# Fitting a nanobody to the strands and loops of a YtkA-like domain

How does a binder grip a surface that mixes small polar side chains and acidic groups with scattered greasy ones? Covering the greasy parts is generally favorable, but any polar group buried along the way needs a partner to replace the water it loses. That is the problem posed by this site on a YtkA-like domain-containing protein from Bacillales.

Target sequence: MLTLQLLQGQQNKQLFHFWGGTPEKTEQLFTKQVKVIGTSKGNGKTVTAFESSISVPNEEIVKPPHHYAESVGYLILPSKGIWKLDVYIEDKLFGSIIVDVQEK

Starting nanobody (VHH): QVQLVESGGGLVQAGGSLRLSCAASESLSNIVQIGWFRQAPGPEREFVATIFVSNGRTYYRNSVKGRFTISRDNAKNTVYLQMNNMKPEDTAVYYCAALVRLRGSDINELFYWGQGTQVTVSS

The predicted pose of the binder on its target:
Amino acid sequence: MLTLQLLQGQQNKQLFHFWGGTPEKTEQLFTKQVKVIGTSKGNGKTVTAFESSISVPNEEIVKPPHHYAESVGYLILPSKGIWKLDVYIEDKLFGSIIVDVQEK
Amino acid sequence: QVQLVESGGGLVQAGGSLRLSCAASESLSNIVQIGWFRQAPGPEREFVATIFVSNGRTYYRNSVKGRFTISRDNAKNTVYLQMNNMKPEDTAVYYCAALVRLRGSDINELFYWGQGTQVTVSS
Repeated sequence: MLTLQLLQGQQNKQLFHFWGGTPEKTEQLFTKQVKVIGTSKGNGKTVTAFESSISVPNEEIVKPPHHYAESVGYLILPSKGIWKLDVYIEDKLFGSIIVDVQEK
Repeated sequence: QVQLVESGGGLVQAGGSLRLSCAASESLSNIVQIGWFRQAPGPEREFVATIFVSNGRTYYRNSVKGRFTISRDNAKNTVYLQMNNMKPEDTAVYYCAALVRLRGSDINELFYWGQGTQVTVSS
């Protein structure tokens, strides 16, 4: 679950961590694309809120035995209110979260 | 847009050594990490090793740790993979790959790939 405070239109630096169940499966995520599709509950509008690659994380942030893969980018939602964020890895749904975007 | 050119592939006997090079077409300043992947027959490219440009930190897949060393020469915009004590299972096409931060205020990151170089380890 993301606990970030999100402001409409603001470039929010977001760092996603992915765990594939084993180190080998986690490494298989390297180079794959993450796309986050936001859907506004208020008007049904959809946007691509985040798009970036998965890579080896900075070791200073992530320590063994947790072998995470990482994707870094800006998460941007254009209006306030409740949004559903669908997280895709290479066009396959990985998970979804609900966020409340605050007025800027 | 970065271009990556690999060299140094070839045929080597088991137990031997080979050094791969990857020259980047521009300064490494926009590159977050640059490293090597390999593909044997099969659907997936396998991570091998990477080096972070900012601080030189390295990360290796377990099966090559202690045998392979990744290094860089910033003046030549070049990354090297020294492969020692090579085994038949190291046989693959080796690809240089760079994670590049998109220009401007965008911090999104994309991989750029070289064309690959064949490495064959005979027993």

Every structure and outcome here is a prediction, with no affinity measurement behind it. Residues are numbered sequentially along each chain, not by an antibody scheme.

In the starting model, the nanobody's framework lies against target E27, F30, T31 and V56. Its first two binding loops, CDR1 and CDR2, gather around target V56, while CDR3 runs along the strand carrying target S53. Each mutant is built from and compared with the current lead, initially this starting design.

## L to V at position 99

In CDR3, L99 only grazes target S53 and S55. Valine here is expected to reduce affinity sharply, and the mutant has no reliable pose. Such light contact does not explain the loss, though leucine may help support the loop's shape.

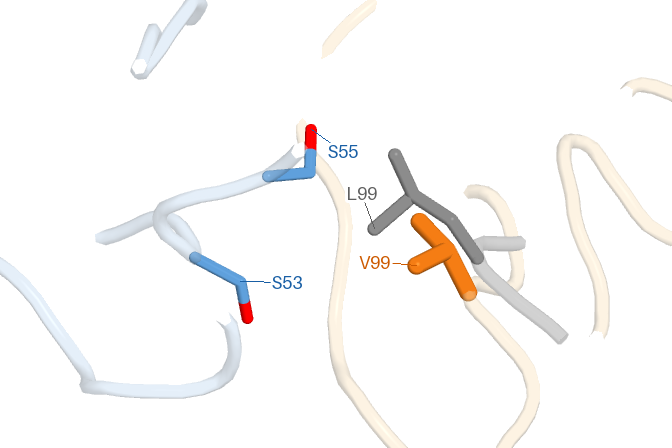
L to V at position 99 beside target S53 and S55, with the old side chain in gray, the new one in orange and target residues in blue. These views use one predicted model apiece and draw its polar contacts as dashes; the description keeps to bonds found in a majority of the models.

## N to K at position 108

N108, also in CDR3, hydrogen-bonds to the backbone of target E51 and Y74. Lysine is predicted to be neutral and is not kept. It rests against target E51 and S52, perhaps recovering through packing what it gives up in hydrogen bonds.

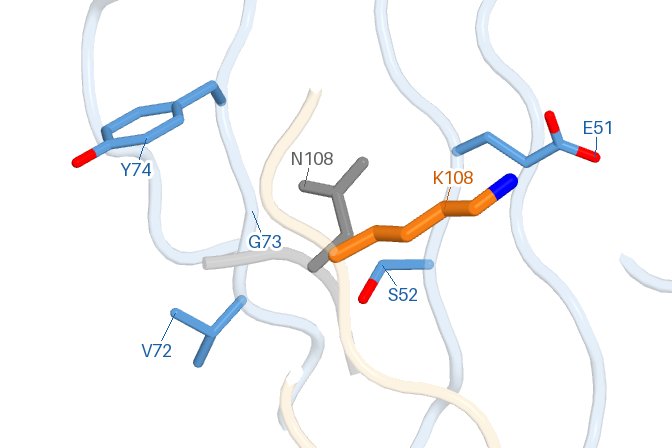
N to K at position 108, with target E51, S52, V72, G73 and Y74.

## F to Y at position 111

This mutation adds a hydroxyl to a CDR3 ring that lies on target T31, S53 and S55. The mutant outperforms the starting design in silico and becomes the current lead.

Y111 touches the same residues, while framework R61 gains a salt bridge to target E27. A more polar ring may suit this patch of serine and threonine, although no new hydrogen bond appears there.

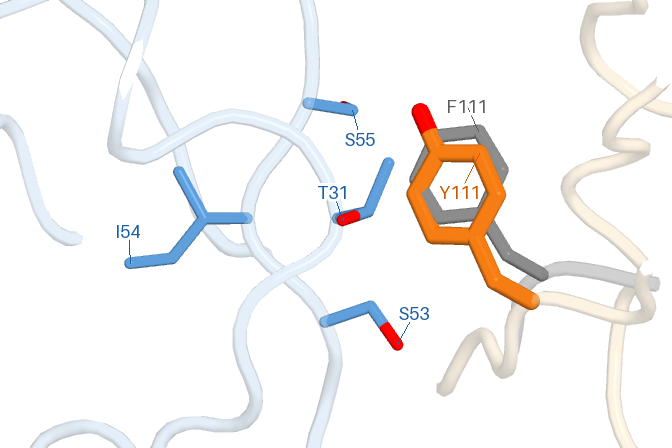
F to Y at position 111, with target T31, S53, I54 and S55.

## N to G at position 55

In CDR2, N55 brushes target N58. Removing its side chain leaves the ranking about level, so the current lead stays. Glycine makes no lasting target contact, suggesting that the original touch contributes little.

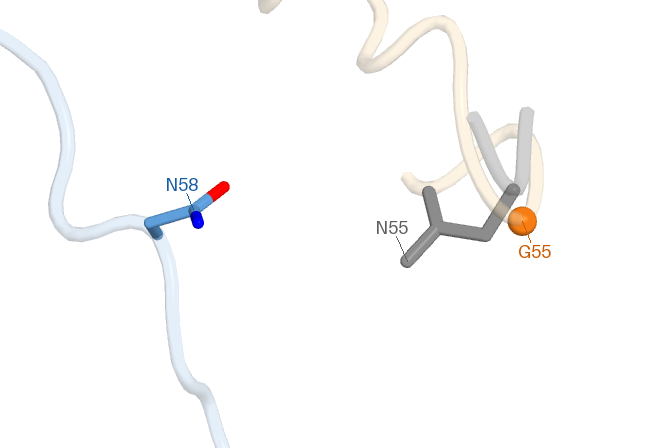
N to G at position 55, with target N58.

## F to T at position 52

The ring of CDR2 residue F52 sits against target V56, P57 and N58. With threonine, the design ranks far lower and yields no dependable model of the complex. A short, branched side chain probably cannot cover this loop as a ring does.

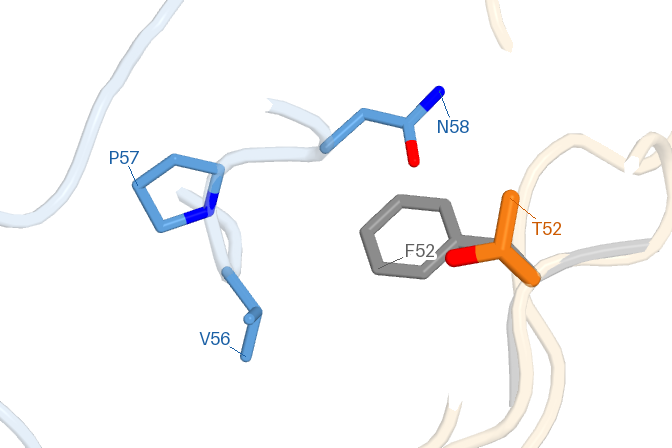
F to T at position 52, laid onto the earlier design's pose, with target V56, P57 and N58.

## E to R at position 109

CDR3 residue E109 uses its backbone to hydrogen-bond with target S52 and S53. Reversing its charge is expected to leave affinity about unchanged, and the mutation is set aside.

R109 preserves those bonds and adds contact with target V72. The position likely tolerates the swap because its main chain does the work.

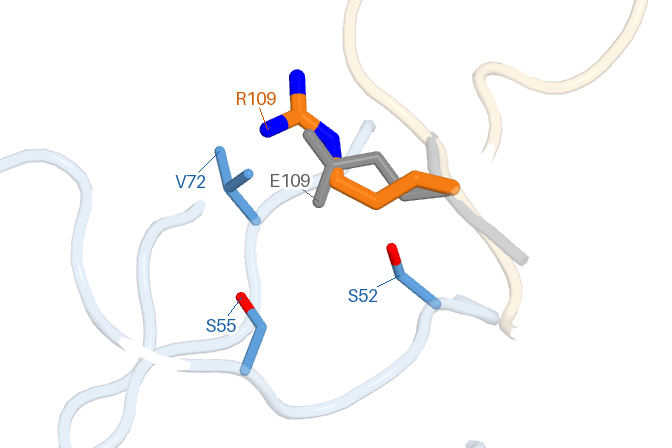
E to R at position 109, with target S52, S55 and V72.

## L to V at position 99 and N to L at position 108

In the current lead, L99 skims target S53 and S55, while N108 bonds to the backbone of target E51 and Y74 and touches G73. The double mutation is predicted to be strongly deleterious, and no trustworthy pose emerges.

Valine at position 99 causes a similar drop alone, so it may be sufficient here. The effect of leucine at position 108 cannot be separated out.

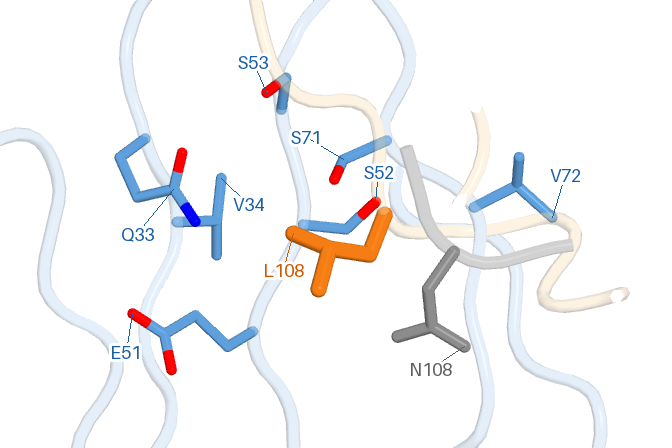
N to L at position 108, laid onto the earlier design's pose, with target residues including E51, S52, S53 and V72.

## F to H at position 52 and L to K at position 110

Binder F52 covers target V56, P57 and N58, whereas L110 in CDR3 hardly reaches target S53. Together, these mutations are expected to enhance affinity, and both enter the current lead.

H52 packs against target V56 and N58 and hydrogen-bonds to the V56 backbone, while K110 stays peripheral. Binder S54 gains a hydrogen bond to target N58, and the salt bridge from binder R61 disappears. Histidine plausibly helps by combining a flat ring with polar nitrogens, but neither mutation is tested alone.

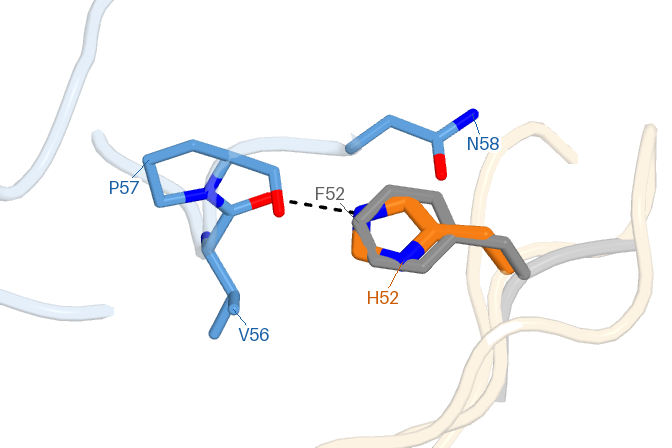
F to H at position 52, with target V56, P57 and N58.

## I to V at position 107

I107 in CDR3 nestles against target K13, V72, G73 and Y74. Trimmed to valine, the design performs about equally in silico, and isoleucine stays. Of these partners only V72 is lost, so that contact seems dispensable.

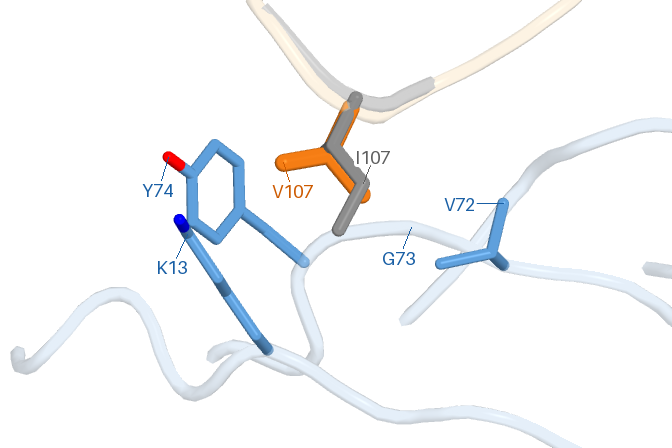
I to V at position 107, with target K13, V72, G73 and Y74.

## Y to R at position 59

CDR2 residue Y59 hydrogen-bonds to target E27 and leans on F30, V56 and I61. The arginine mutant ranks alongside the current lead without replacing it.

R59 contacts target V56 and E60 and bonds to the backbone of P57 and E59. One set of interactions appears to be traded for another of similar value.

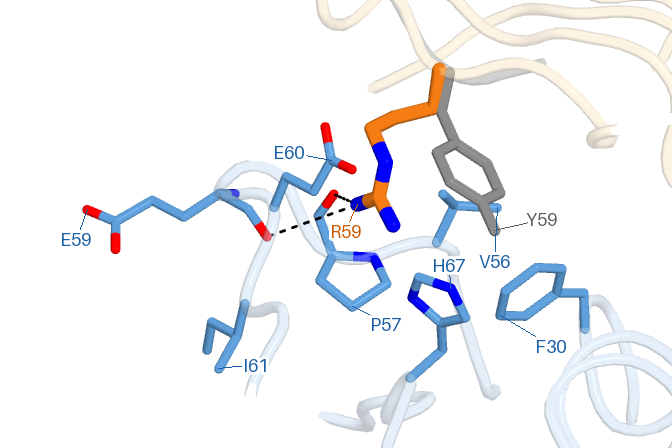
Y to R at position 59, with target residues including F30, V56, P57, E59 and E60.

## Q to Y at position 33 and Y to R at position 111

The binder's Q33, in CDR1, hydrogen-bonds to the backbone of target V56, and its Y111 lies on target T31, S53 and S55. This mutant underperforms in silico by a wide margin.

Y33 keeps the backbone bond and adds packing on target F30 and S55. R111 leaves the target serines, holds on to T31 and forms a salt bridge with target E90. Meanwhile, binder F47 and T50 lose contact with target V56. The new interactions may not repay the disturbed packing, though the blame cannot be divided between the mutations.

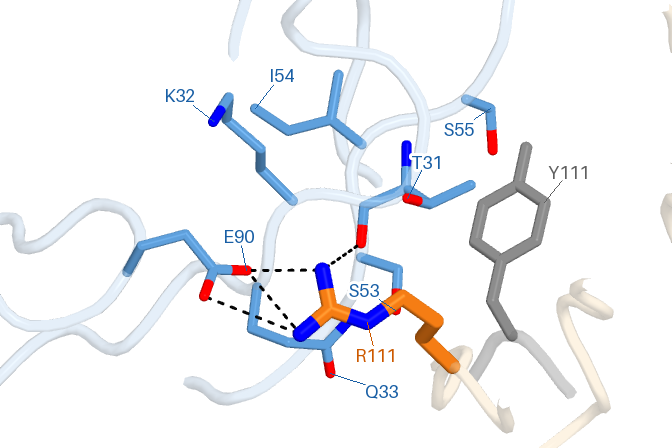
Y to R at position 111, with target residues including T31, Q33, S53, S55 and E90.

## K to G at position 110 and Y to H at position 111

Binder K110 makes only glancing contact with target S53, next to where Y111 covers target T31, S53 and S55. Changing both is predicted to be deleterious.

H111 touches target T31 and hydrogen-bonds to S53 but no longer packs on S55, and G110 remains at the margin. The smaller ring may cover too little, or glycine may loosen the loop.

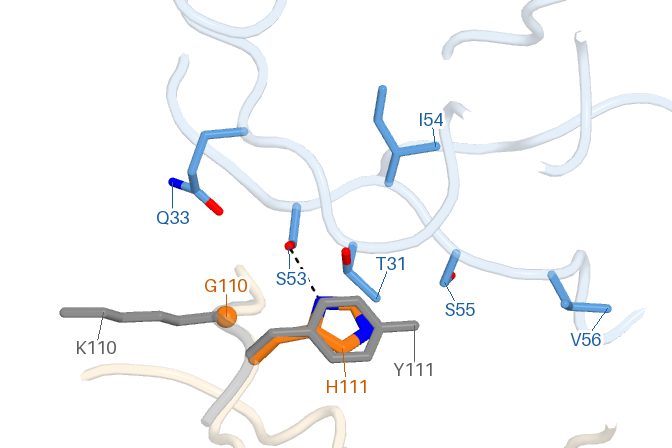
K to G at position 110 and Y to H at position 111, with target residues including T31, Q33, S53 and S55.

## D to L at position 106

D106 in CDR3 both touches and hydrogen-bonds to target Y74. Leucine is predicted to be beneficial, making this mutant the current lead.

L106 itself only grazes target E51, but its neighbors shift. Binder I107 moves from target K13 and V72 to E51, and binder N108 gains a main-chain hydrogen bond with the E51 backbone. Closer pairing with the strand may explain the gain, even though binder R101 now sits near the similarly positive target K13.

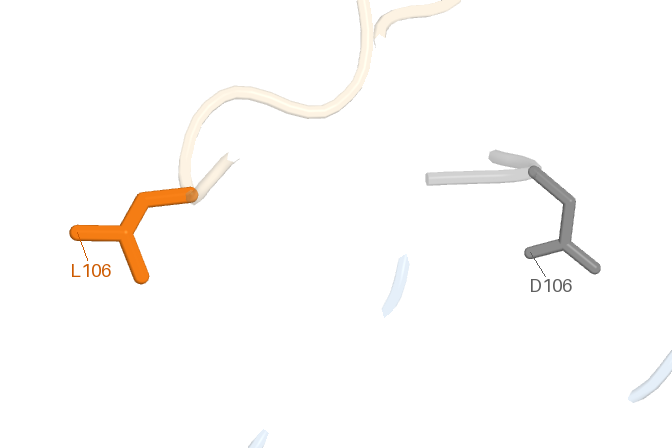
D to L at position 106, with the old binder laid onto the new pose and no target residue close enough to be drawn.

## Y to T at position 111

Binder Y111 still spans target T31, S53 and S55. Threonine in its place is expected to reduce affinity. Like histidine, it contacts target T31 and bonds to S53 while giving up S55. This single mutation suggests that broad ring coverage is worth more here than the added hydrogen bond.

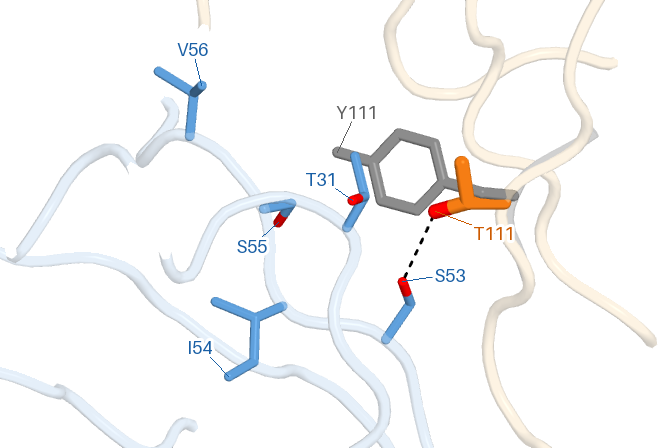
Y to T at position 111, with target T31, S53, I54, S55 and V56.

## Q to Y at position 33

Binder Q33, with its hydrogen bond to the target V56 backbone, now changes by itself. The mutant ranks lower than the current lead.

Y33 packs on target S55 and V56 and bonds to the backbone from V56 to N58. However, binder F47 again loses target V56, and binder H52 loses a hydrogen bond to the backbone of target P57. The bulky ring probably makes its contacts at its neighbors' expense.

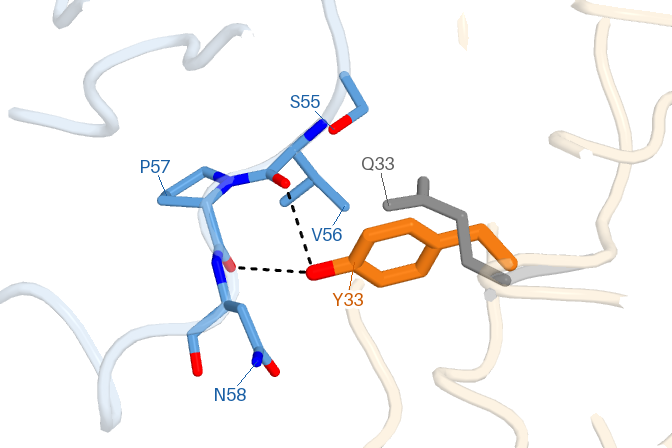
Q to Y at position 33, with target S55, V56, P57 and N58.

## Y to I at position 59

In the current lead, Y59 rests on target V56. Isoleucine is predicted to be neutral and is not adopted. It retains that contact, as arginine does, suggesting that several kinds of side chain can supply the packing needed here.

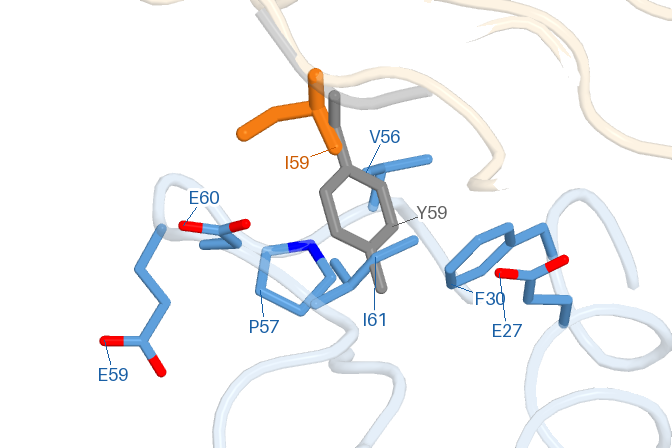
Y to I at position 59, with target residues including E27, F30, V56 and P57.

## The resulting design

The best design is the mutant that introduces D to L at position 106. It also carries F to Y at position 111, F to H at position 52 and L to K at position 110. It ranks far higher than the starting nanobody, and its interface is modelled with confidence.

Final sequence: QVQLVESGGGLVQAGGSLRLSCAASESLSNIVQIGWFRQAPGPEREFVATIHVSNGRTYYRNSVKGRFTISRDNAKNTVYLQMNNMKPEDTAVYYCAALVRLRGSLINEKYYWGQGTQVTVSS

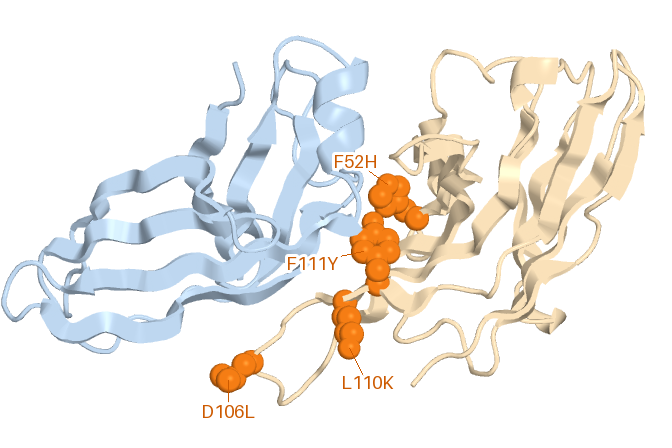
The whole final complex, with the target in pale blue, the binder in pale orange and the side chains that differ from the start as orange spheres.

## What this target wants from a binder

The predictions favor a broad aromatic ring at binder position 111, preferably tyrosine, over target T31, S53 and S55. They also favor a ring at position 52 against the target's V56 loop, with histidine doing best when accompanied by lysine at position 110. Binder Q33 supplies a hydrogen bond to that loop's backbone. Framework F37, F47 and W113 pack around target F30 and T31, though no mutant tests them.

Along the target strand from E51 to S53, binder positions 108 and 109 make backbone hydrogen bonds, and each tolerates a long, positive side chain. Leucine is preferred to aspartate at nearby position 106, while positions 55, 59 and 107 accept the substitutions tried.

The models argue against valine at position 99, threonine at 52 or 111, and tyrosine at 33. On this surface, an added contact seems to be worth little if it costs the packing already in place.